Scientist: The target is the bacterial divalent-cation tolerance protein CutA: MLPAFQPTMACVTVPDLETGRRLAAVILQNRLAACVNIIPGLESHYWWEGKIDSAQELLLLIKTSATRLGELERCVKSNHPYQTPEFITFEIDSGSKEYLGWIAENVASTPLT

The starting antibody Fv, with heavy (HC) and light (LC) chains each numbered sequentially, is: VH: QVQLQESGPGLVKPSETLSLTCTVSGFSISDGPWHWVRQAPGKGLEWLGVIHRRGHKVYNTPFTSRLTISVDTSKNQFSLKLSSVTAADTAVYYCARLSSEEENHWGQGTLVTVSS VL: EIVLTQSPDFQSVTPKEKVTITCRASQSVSDFLHWYQQKPDQSPKLLIKHADQLESGIPSRFSGSGSGTDFTLTINSLEAEDAATYYCQQSLLLPWTFGQGTKLEIK

Computed backbone of the complex, before any changes:
């Protein structure tokens, strides 16, 4: 019996396009996601050292599975310029059978037989 | 036009701290990333580290205990401090704004000699 | 840390010849491999980014190729001003690293 597949989306904020493209490449090379979307135009407002600050950033949407999240988080933290990068996840409740199957095929750490 | 200029003492005694400042014009220091790279005489380029927005820093492994990169937003500058220097730290030091996605900018470089 | 190994370390070449410099990465850097030129007493100058993208203002005799671990910088019809040291640099993983350099001289 194979582990149950739970499609999952991770969100990661990056400071610039260079970082976004670099993380997307590392994540995909290691089969930690099937797809990484880089969404520009993020205006972040956040608490920093007791004050509200802001920045222009980008958002990564990472399509993966629950079983890959531990390794994905370690990969993001190891390769992100921020010490505490945003890394939050959402279960994908539903989607087209073909697309979710494609995600499963591209993130498996052990080939299905 | 973005310009970067290194400044600081050209001679530093062994065991002391090498301290350099990069003055940036034509761009806000707050928007990083800002890099330091050095080159020993007759040798290749060595990446030292980077500072990003929010003060996040990444240092090359051999330098993690000796290197400090910092920003002074009021002067639009970023700085390098390298402690406990030896003759092996004699090099031309470059400040730079490096990106594979945007235009690169390099300072002209400043030679720092570590000698008694 | 990703080690970049260039070949050759040094090459003496005749003008108008084709020159090939290689860079091998210790692990895949995808296309996050860039080439710099450095002339004596000058700052490094970016020639090619992302393996094969020629920077604005760089002569078309320069070209790059490769992906993953094996990359090549090519200079077609070498000119005298191309005498310099050439470095590959990877930007996929921190810390960023440079190759050891390839010095080209004109015969």
């Amino acid at each position: 019996m194979l582990p149950a597949f739970q499609p999952t989306m991770a969100c990661v904020t990056v400071p610039d396009l260079e970082t976004g493209r670099r993380l997307a490449a590392v994540i995909l090379q290691n089969r930690l996601a099937a797809c990484v979307n880089i969404i520009p135009g993020l205006e972040s407002h956040y608490w920093w050292e007791g004050k509200i600050d802001s920045a222009q950033e980008l958002l990564l949407l990472i399509k993966t599975s629950a079983t890959r999240l531990g390794e994905l988080e370690r990969c993001v933290k190891s390769n992100h310029p921020y010490q505490t990068p945003e890394f939050i996840t959402f279960e994908i409740d539903s989607g087209s059978k073909e697309y979710l199957g494609w995600i499963a095929e591209n993130v498996a750490s052990t080939p299905l037989t | 036009q973005v310009q970067l200029q290194e400044s600081g003492p050209g001679l530093v005694k062994p065991s002391e701290t090498l301290s350099l400042t990069c003055t940036v014009s034509g761009f806000s220091i707050s928007d990083g990333p800002w890099h330091w790279v050095r080159q020993a005489p007759g040798k290749g380029l060595e990446w030292l580290g980077v500072i990003h927005r929010r003060g996040h820093k990444v240092y090359n492994t051999p330098f993690t205990s000796r290197l400090t990169i910092s920003v002074d937003t009021s002067k639009n500058q970023f700085s390098l401090k390298l402690s406990s220097v030896t003759a092996a730290d004699t090099a031309v030091y470059y400040c730079a704004r490096l990106s594979s996605e945007e235009e690169n900018h390099w300072g002209q470089g400043t030679l720092v000699t570590v000698s008694s | 840390e990703i080690v970049l190994t260039q070949s050759p370390d040094f090459q003496s070449v005749t003008p108008k010849e084709k020159v090939t410099i290689t860079c091998r990465a210790s692990q895949s850097v995808s296309d996050f491999l860039h080439w710099y030129q450095q002339k004596p007493d000058q700052s490094p100058k970016l020639l090619i980014k992302h393996a094969d993208q020629l920077e604005s203002g760089i002569p078309s005799r320069f070209s790059g190729s490769g992906s993953g671990t094996d990359f090549t910088l090519t200079i077609n019809s070498l000119e005298a001003e191309d005498a310099a040291t050439y470095y590959c640099q990877q930007s996929l993983l921190l810390p960023w690293t440079f190759g050891q350099g390839t010095k080209l001289e004109i015969k």

Colleague: All the structures and binding effects we discuss are computed predictions, not laboratory measurements.

Scientist: Is LC F32W together with LC L94F predicted to be deleterious to binding?

Colleague: No, it comes out advantageous, and this design becomes the incumbent. In CDR-L1, tryptophan keeps phenylalanine's packing against target R21, R22 and A25 and also reaches E18. In CDR-L3, LC F94 adds target N79 to leucine's contact with R22. HC R53 gains a hydrogen bond to target P15's backbone, and HC S99 and S100 bond to target E18, which LC W96 stops packing against. Larger rings may cover this helical surface better, but neither change can be credited alone.

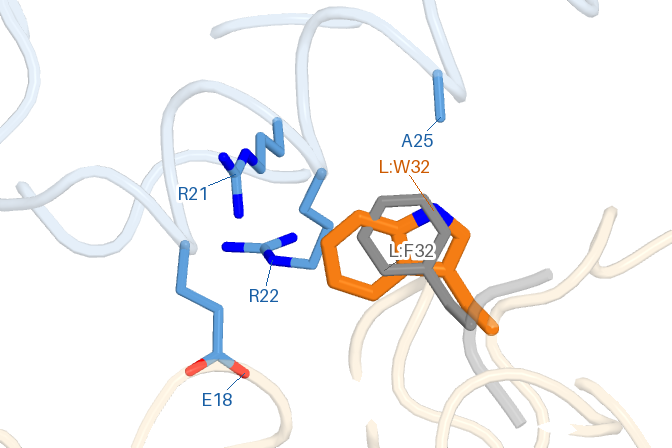
LC F32W beside target E18, R21, R22 and A25, with the old side chain gray, the new one orange and target residues blue. Each close-up shows one of several predicted models, with close polar atoms joined by dashes; the text goes by what most predictions agree on, which may be fewer bonds.

Scientist: If HC S100G and LC S28G were made, would you expect a stronger or weaker binder?

Colleague: Weaker, by prediction, so both serines stay. The backbone hydrogen bonds survive, from HC 100 to target E18 and from LC 28 to target Q29, but each hydroxyl's bond is gone. Those losses or glycine's flexibility could be responsible, at either site.

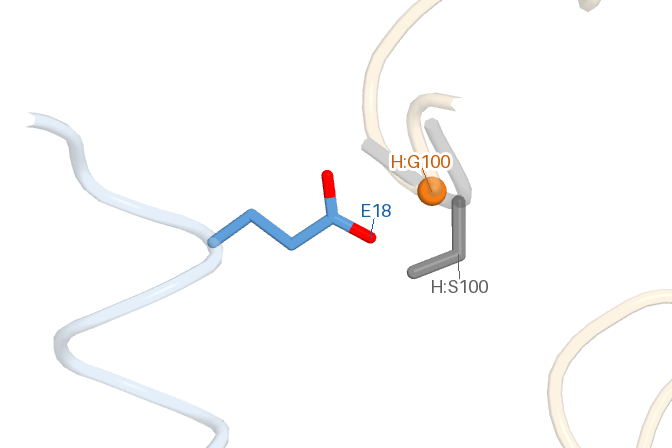
HC S100G next to target E18.

Scientist: How does LC S30V change predicted affinity?

Colleague: It probably leaves it unchanged, and the incumbent stands. Serine only grazes target Q29, whereas valine packs against it. A little more nonpolar contact between CDR-L1 and this polar residue seems to be worth little.

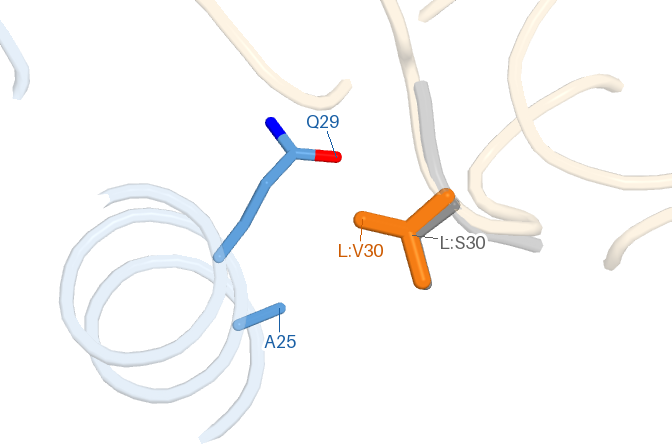
LC S30V with target A25 and Q29.

Scientist: Is HC S99A deleterious to modelled binding?

Colleague: Yes, it is predicted to be deleterious and is dropped. This CDR-H3 serine hydrogen-bonds to target E18, and alanine has no hydroxyl to offer the carboxylate. That is a plausible cause, although the alanine design cannot be placed reliably enough to read its contacts.

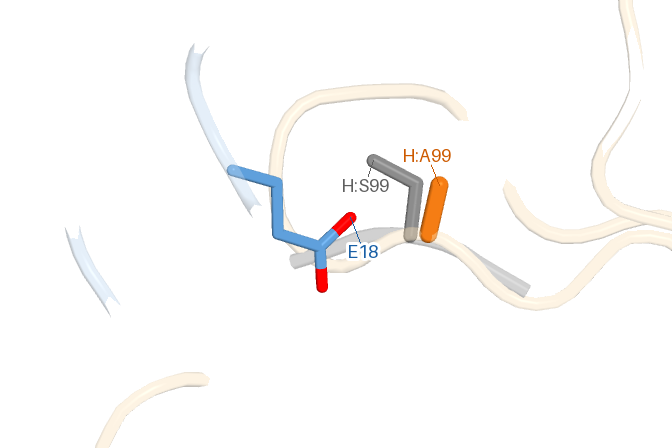
HC S99A near target E18.

Scientist: With HC S99T instead, would you predict a stronger or weaker binder?

Colleague: Neither; it looks comparable, and serine stays. Threonine only brushes target E18, and HC S100 loses a hydrogen bond to that glutamate too. So these exact bonds seem dispensable, and what alanine lacks may be a small polar group more generally.

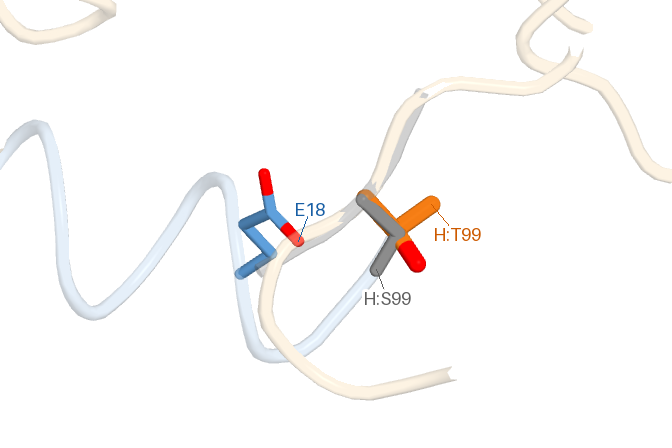
HC S99T alongside target E18.

Scientist: How do HC R53P and LC F94W together change computed affinity?

Colleague: They probably leave it where it is, so neither is kept. In CDR-H2, proline gives up arginine's hydrogen bonds to the backbone of target P15 and Q56. The tryptophan retains packing on target R22 and N79 and adds a bond to the N79 backbone, while HC H56 picks up target P81. A loss and a gain may be cancelling.

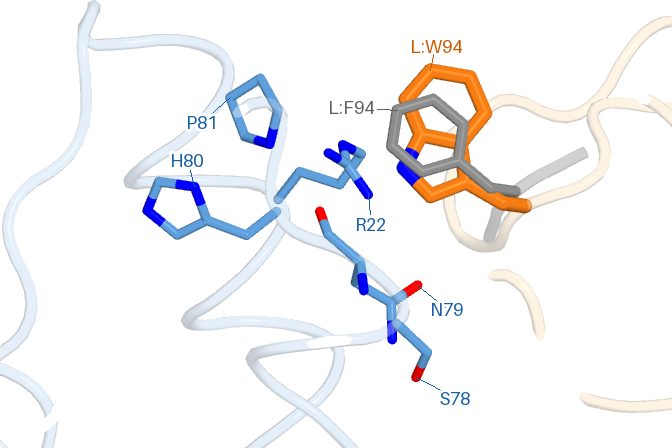
LC F94W among target R22, N79 and P81.

Scientist: Is LC L92S expected to harm binding?

Colleague: Yes, the predicted harm is large, and leucine stays. From CDR-L3 it lies against target A25 and V26, while its backbone bonds to target R22. The serine design has no dependable modelled arrangement. I infer that a small polar side chain leaves this hydrophobic patch of helix poorly covered.

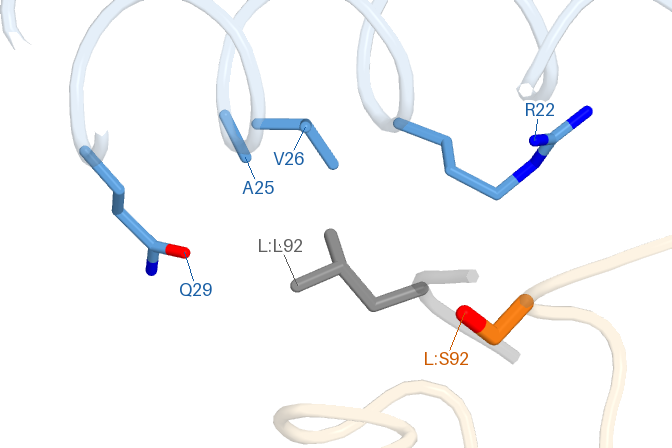
LC L92S facing target R22, A25, V26 and Q29.

Scientist: Would HC E101D with LC S28R give a stronger or weaker predicted binder?

Colleague: Neither; it is comparable to the incumbent, which remains. The shorter aspartate preserves the salt bridge to target R21, but trades packing on target E18 and R21 for a bond to the E18 backbone, and sits near that residue's like charge. LC R28 keeps the backbone bond to target Q29 and loses the side-chain one, suggesting that the serine's hydroxyl is not essential.

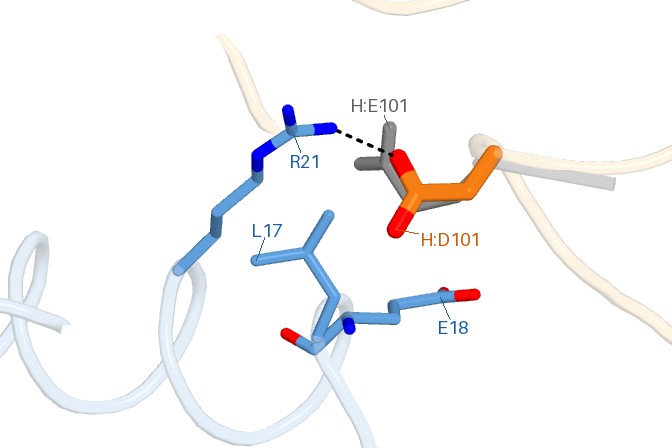
HC E101D beside target L17, E18 and R21.

Scientist: What does HC H52L do to predicted affinity?

Colleague: It probably lowers it sharply, so it is discarded. This CDR-H2 histidine rests on target P81, and with leucine the complex is too uncertain to describe. Flat aromatic rings often stack well against proline, which a branched aliphatic side chain may fail to imitate.

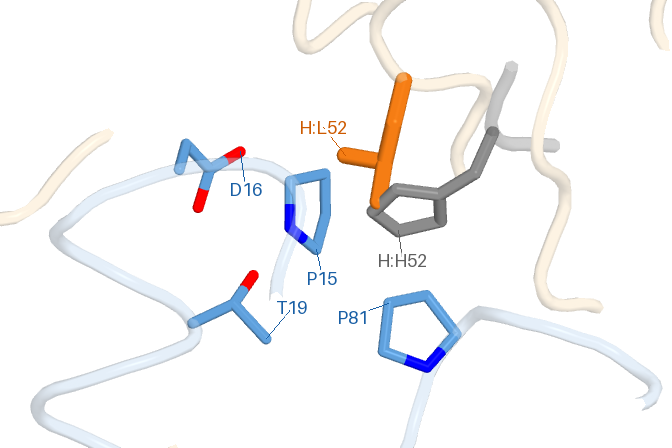
HC H52L with target P15, D16, T19 and P81.

Scientist: Is HC H56V deleterious in the predictions?

Colleague: Yes, deleterious, and the incumbent holds. Histidine here, also in CDR-H2, packs against target Y82 and hydrogen-bonds to Q83. Valine's side chain cannot hydrogen-bond and branches close to the backbone. Either feature might matter, but there is no trustworthy pose to tell us.

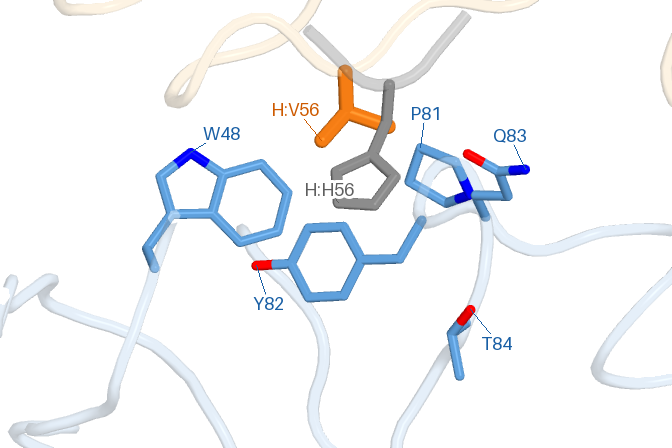
HC H56V near target P81, Y82 and Q83.

Scientist: If HC H52Y were made, would you expect stronger or weaker binding?

Colleague: Stronger, as modelled, and this design is the new incumbent. Tyrosine keeps histidine's contact with target P81 and extends to P15, although HC R53 loses its bond to the target Q56 backbone. A longer aromatic side chain apparently suits the space between the two prolines.

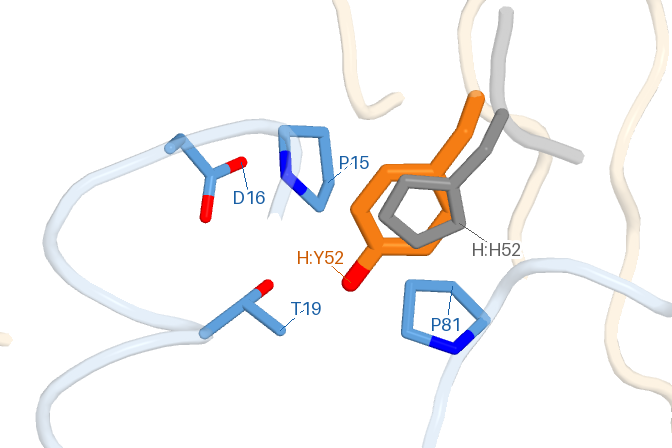
HC H52Y beside target P15, D16, T19 and P81.

Scientist: How do HC G32S and LC W96Y change expected affinity?

Colleague: They probably raise it, and both carry forward into the incumbent. HC 32, in CDR-H1, has no persistent target contact before or after. LC 96 shifts from glancing contact with target E18 to glancing contact with R22. Elsewhere, HC R53 regains the target Q56 backbone and LC F94 reaches target P81, while HC K57 loses a backbone bond to target Q83. The changed residues' own contacts don't explain the gain, so it may be indirect.

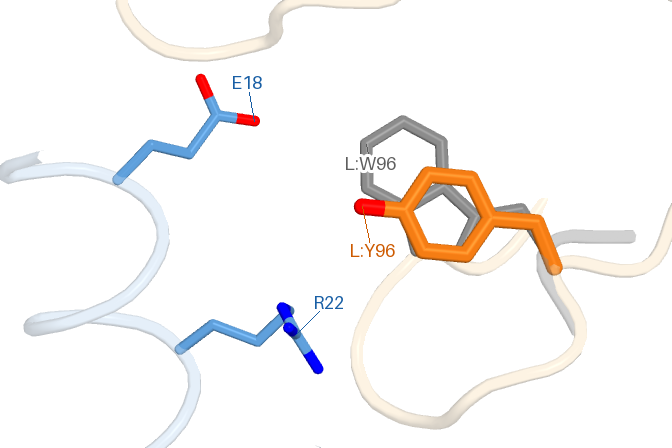
LC W96Y with target E18 and R22.

Scientist: Is HC H56N predicted to be deleterious?

Colleague: No, it comes out neutral, and histidine is retained. Asparagine likewise lies against target Y82, now joined by HC R54. HC E101 gains packing on target R21 but approaches the negative charge of E18. Given the valine result, a flat polar group may be what fits HC 56.

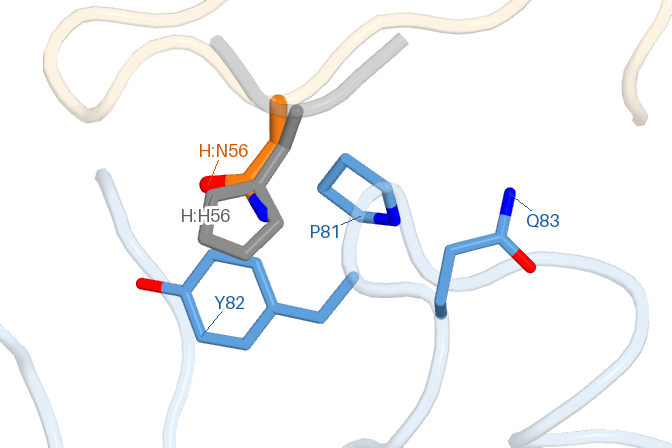
HC H56N next to target P81, Y82 and Q83.

Scientist: Would you expect LC W32E to make a stronger or weaker binder?

Colleague: Far weaker, by prediction, so tryptophan stays. Its ring spans target E18, R21, R22 and A25. Glutamate might seem a natural partner for two arginines, yet no convincing complex emerges. It probably sacrifices broad packing along their side chains, and target E18 could repel it.

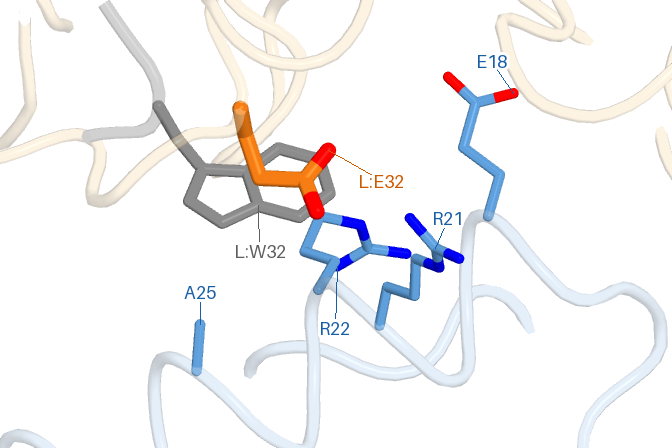
LC W32E facing target E18, R21, R22 and A25.

Scientist: How does LC F94M change modelled affinity?

Colleague: It probably lowers it, and the change is not kept. Phenylalanine packs against target R22, N79 and P81, with a backbone bond to N79. Methionine merely skims R22, and added packing of HC E101 on target R21 does not compensate. A rigid ring seems to bridge these residues better than a flexible chain.

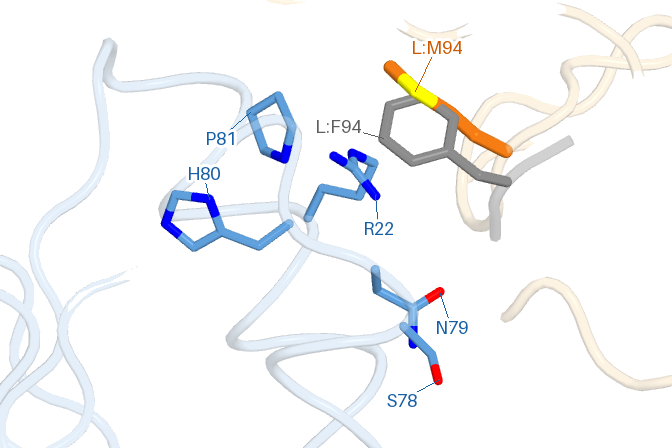
LC F94M among target R22, N79 and P81.

Scientist: Is HC Y52W deleterious to computed binding?

Colleague: Yes, severely so in the prediction, and tyrosine stays. Tryptophan still contacts target P15 and P81 and adds a hydrogen bond to D16, while HC S100 and E101 gain contacts with target E18 and R21, respectively. However, HC R53 loses its bond to target P15, HC V58 leaves target P81, and LC F94 stops packing on target N79. The bulkier ring may be displacing its neighbours.

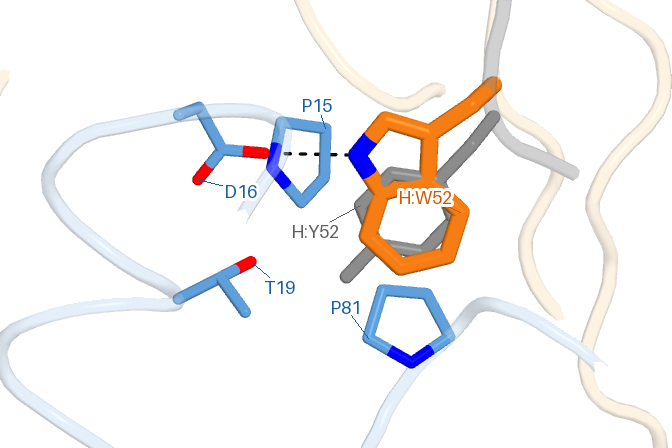
HC Y52W with target P15, D16, T19 and P81.

Scientist: With HC R53Y and HC H56N together, is the predicted binder stronger or weaker?

Colleague: Weaker, so the incumbent stands. Tyrosine forfeits arginine's bonds to the backbone of target P15 and Q56 and finds no stable replacement, while asparagine keeps the contact with target Y82. Since HC H56N alone is neutral, HC R53Y is the likelier cause. The earlier proline loses those bonds too, but LC F94W may offset that.

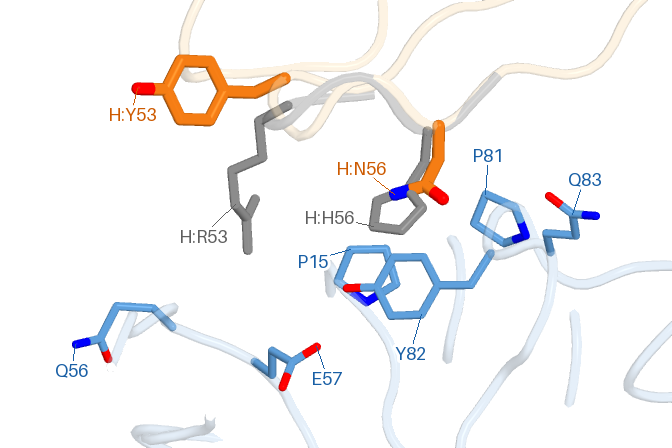
HC R53Y and HC H56N near target P15, Q56 and Y82.

Scientist: How do HC P33F and HC H56I change predicted affinity?

Colleague: They probably lower it, and neither is adopted. In CDR-H1, proline hardly meets target D16, whereas phenylalanine packs against D16 and E18. Isoleucine keeps target Y82 and adds P81. HC S100 gains a bond to target E18, and HC E101 packs on target R21 but nears E18's like charge. Meanwhile, LC W32 loses packing on target E18, as does LC F94 on target N79. The new contacts may come at the light chain's expense, though I cannot separate the two changes.

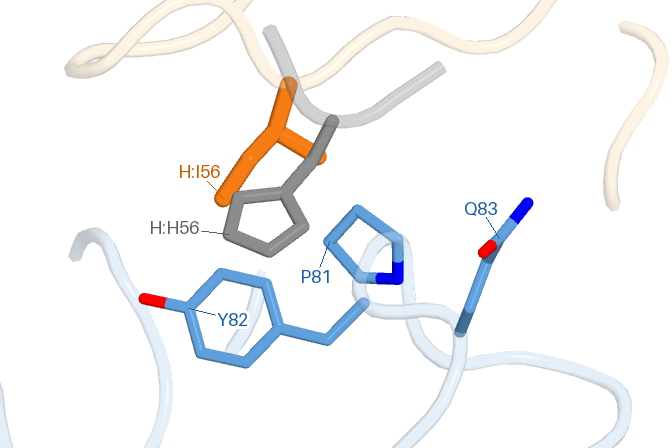
HC H56I beside target P81, Y82 and Q83.

Scientist: Which design is best overall?

Colleague: The one carrying HC G32S and H52Y with LC F32W, L94F and W96Y. It is predicted to bind far better than the start, with a confidently modelled interface. Its sequence is: VH: QVQLQESGPGLVKPSETLSLTCTVSGFSISDSPWHWVRQAPGKGLEWLGVIYRRGHKVYNTPFTSRLTISVDTSKNQFSLKLSSVTAADTAVYYCARLSSEEENHWGQGTLVTVSS VL: EIVLTQSPDFQSVTPKEKVTITCRASQSVSDWLHWYQQKPDQSPKLLIKHADQLESGIPSRFSGSGSGTDFTLTINSLEAEDAATYYCQQSLLFPYTFGQGTKLEIK

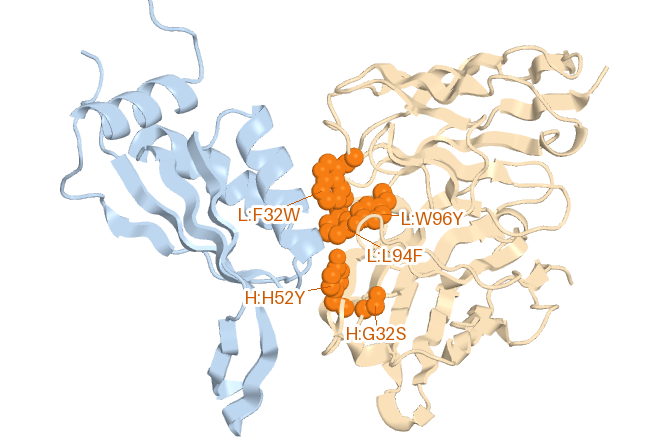
The whole final complex, with the target pale blue, the binder pale orange and side chains that differ from the start as orange spheres.

Scientist: What does this target want from a binder?

Colleague: The predictions favor broad packing along the target helix from E18 to V26, with tryptophan at LC 32 and hydrophobic leucine at LC 92. They favor an aromatic ring at LC 94 to bridge target R22, N79 and P81, and tyrosine at HC 52 to span target P15 and P81.

Around that core, they favor arginine at HC 53 for the target backbone, a small hydroxyl-bearing residue at HC 99 near target E18, and histidine or asparagine at HC 56 against target Y82. Either acidic residue at HC 101 keeps the salt bridge to target R21.

They argue most strongly against glutamate at LC 32, serine at LC 92, and leucine or tryptophan at HC 52, and also against alanine at HC 99, valine at HC 56 and methionine at LC 94. Extra bulk looks unfavorable when its new contacts cost the neighbouring aromatic residues their packing.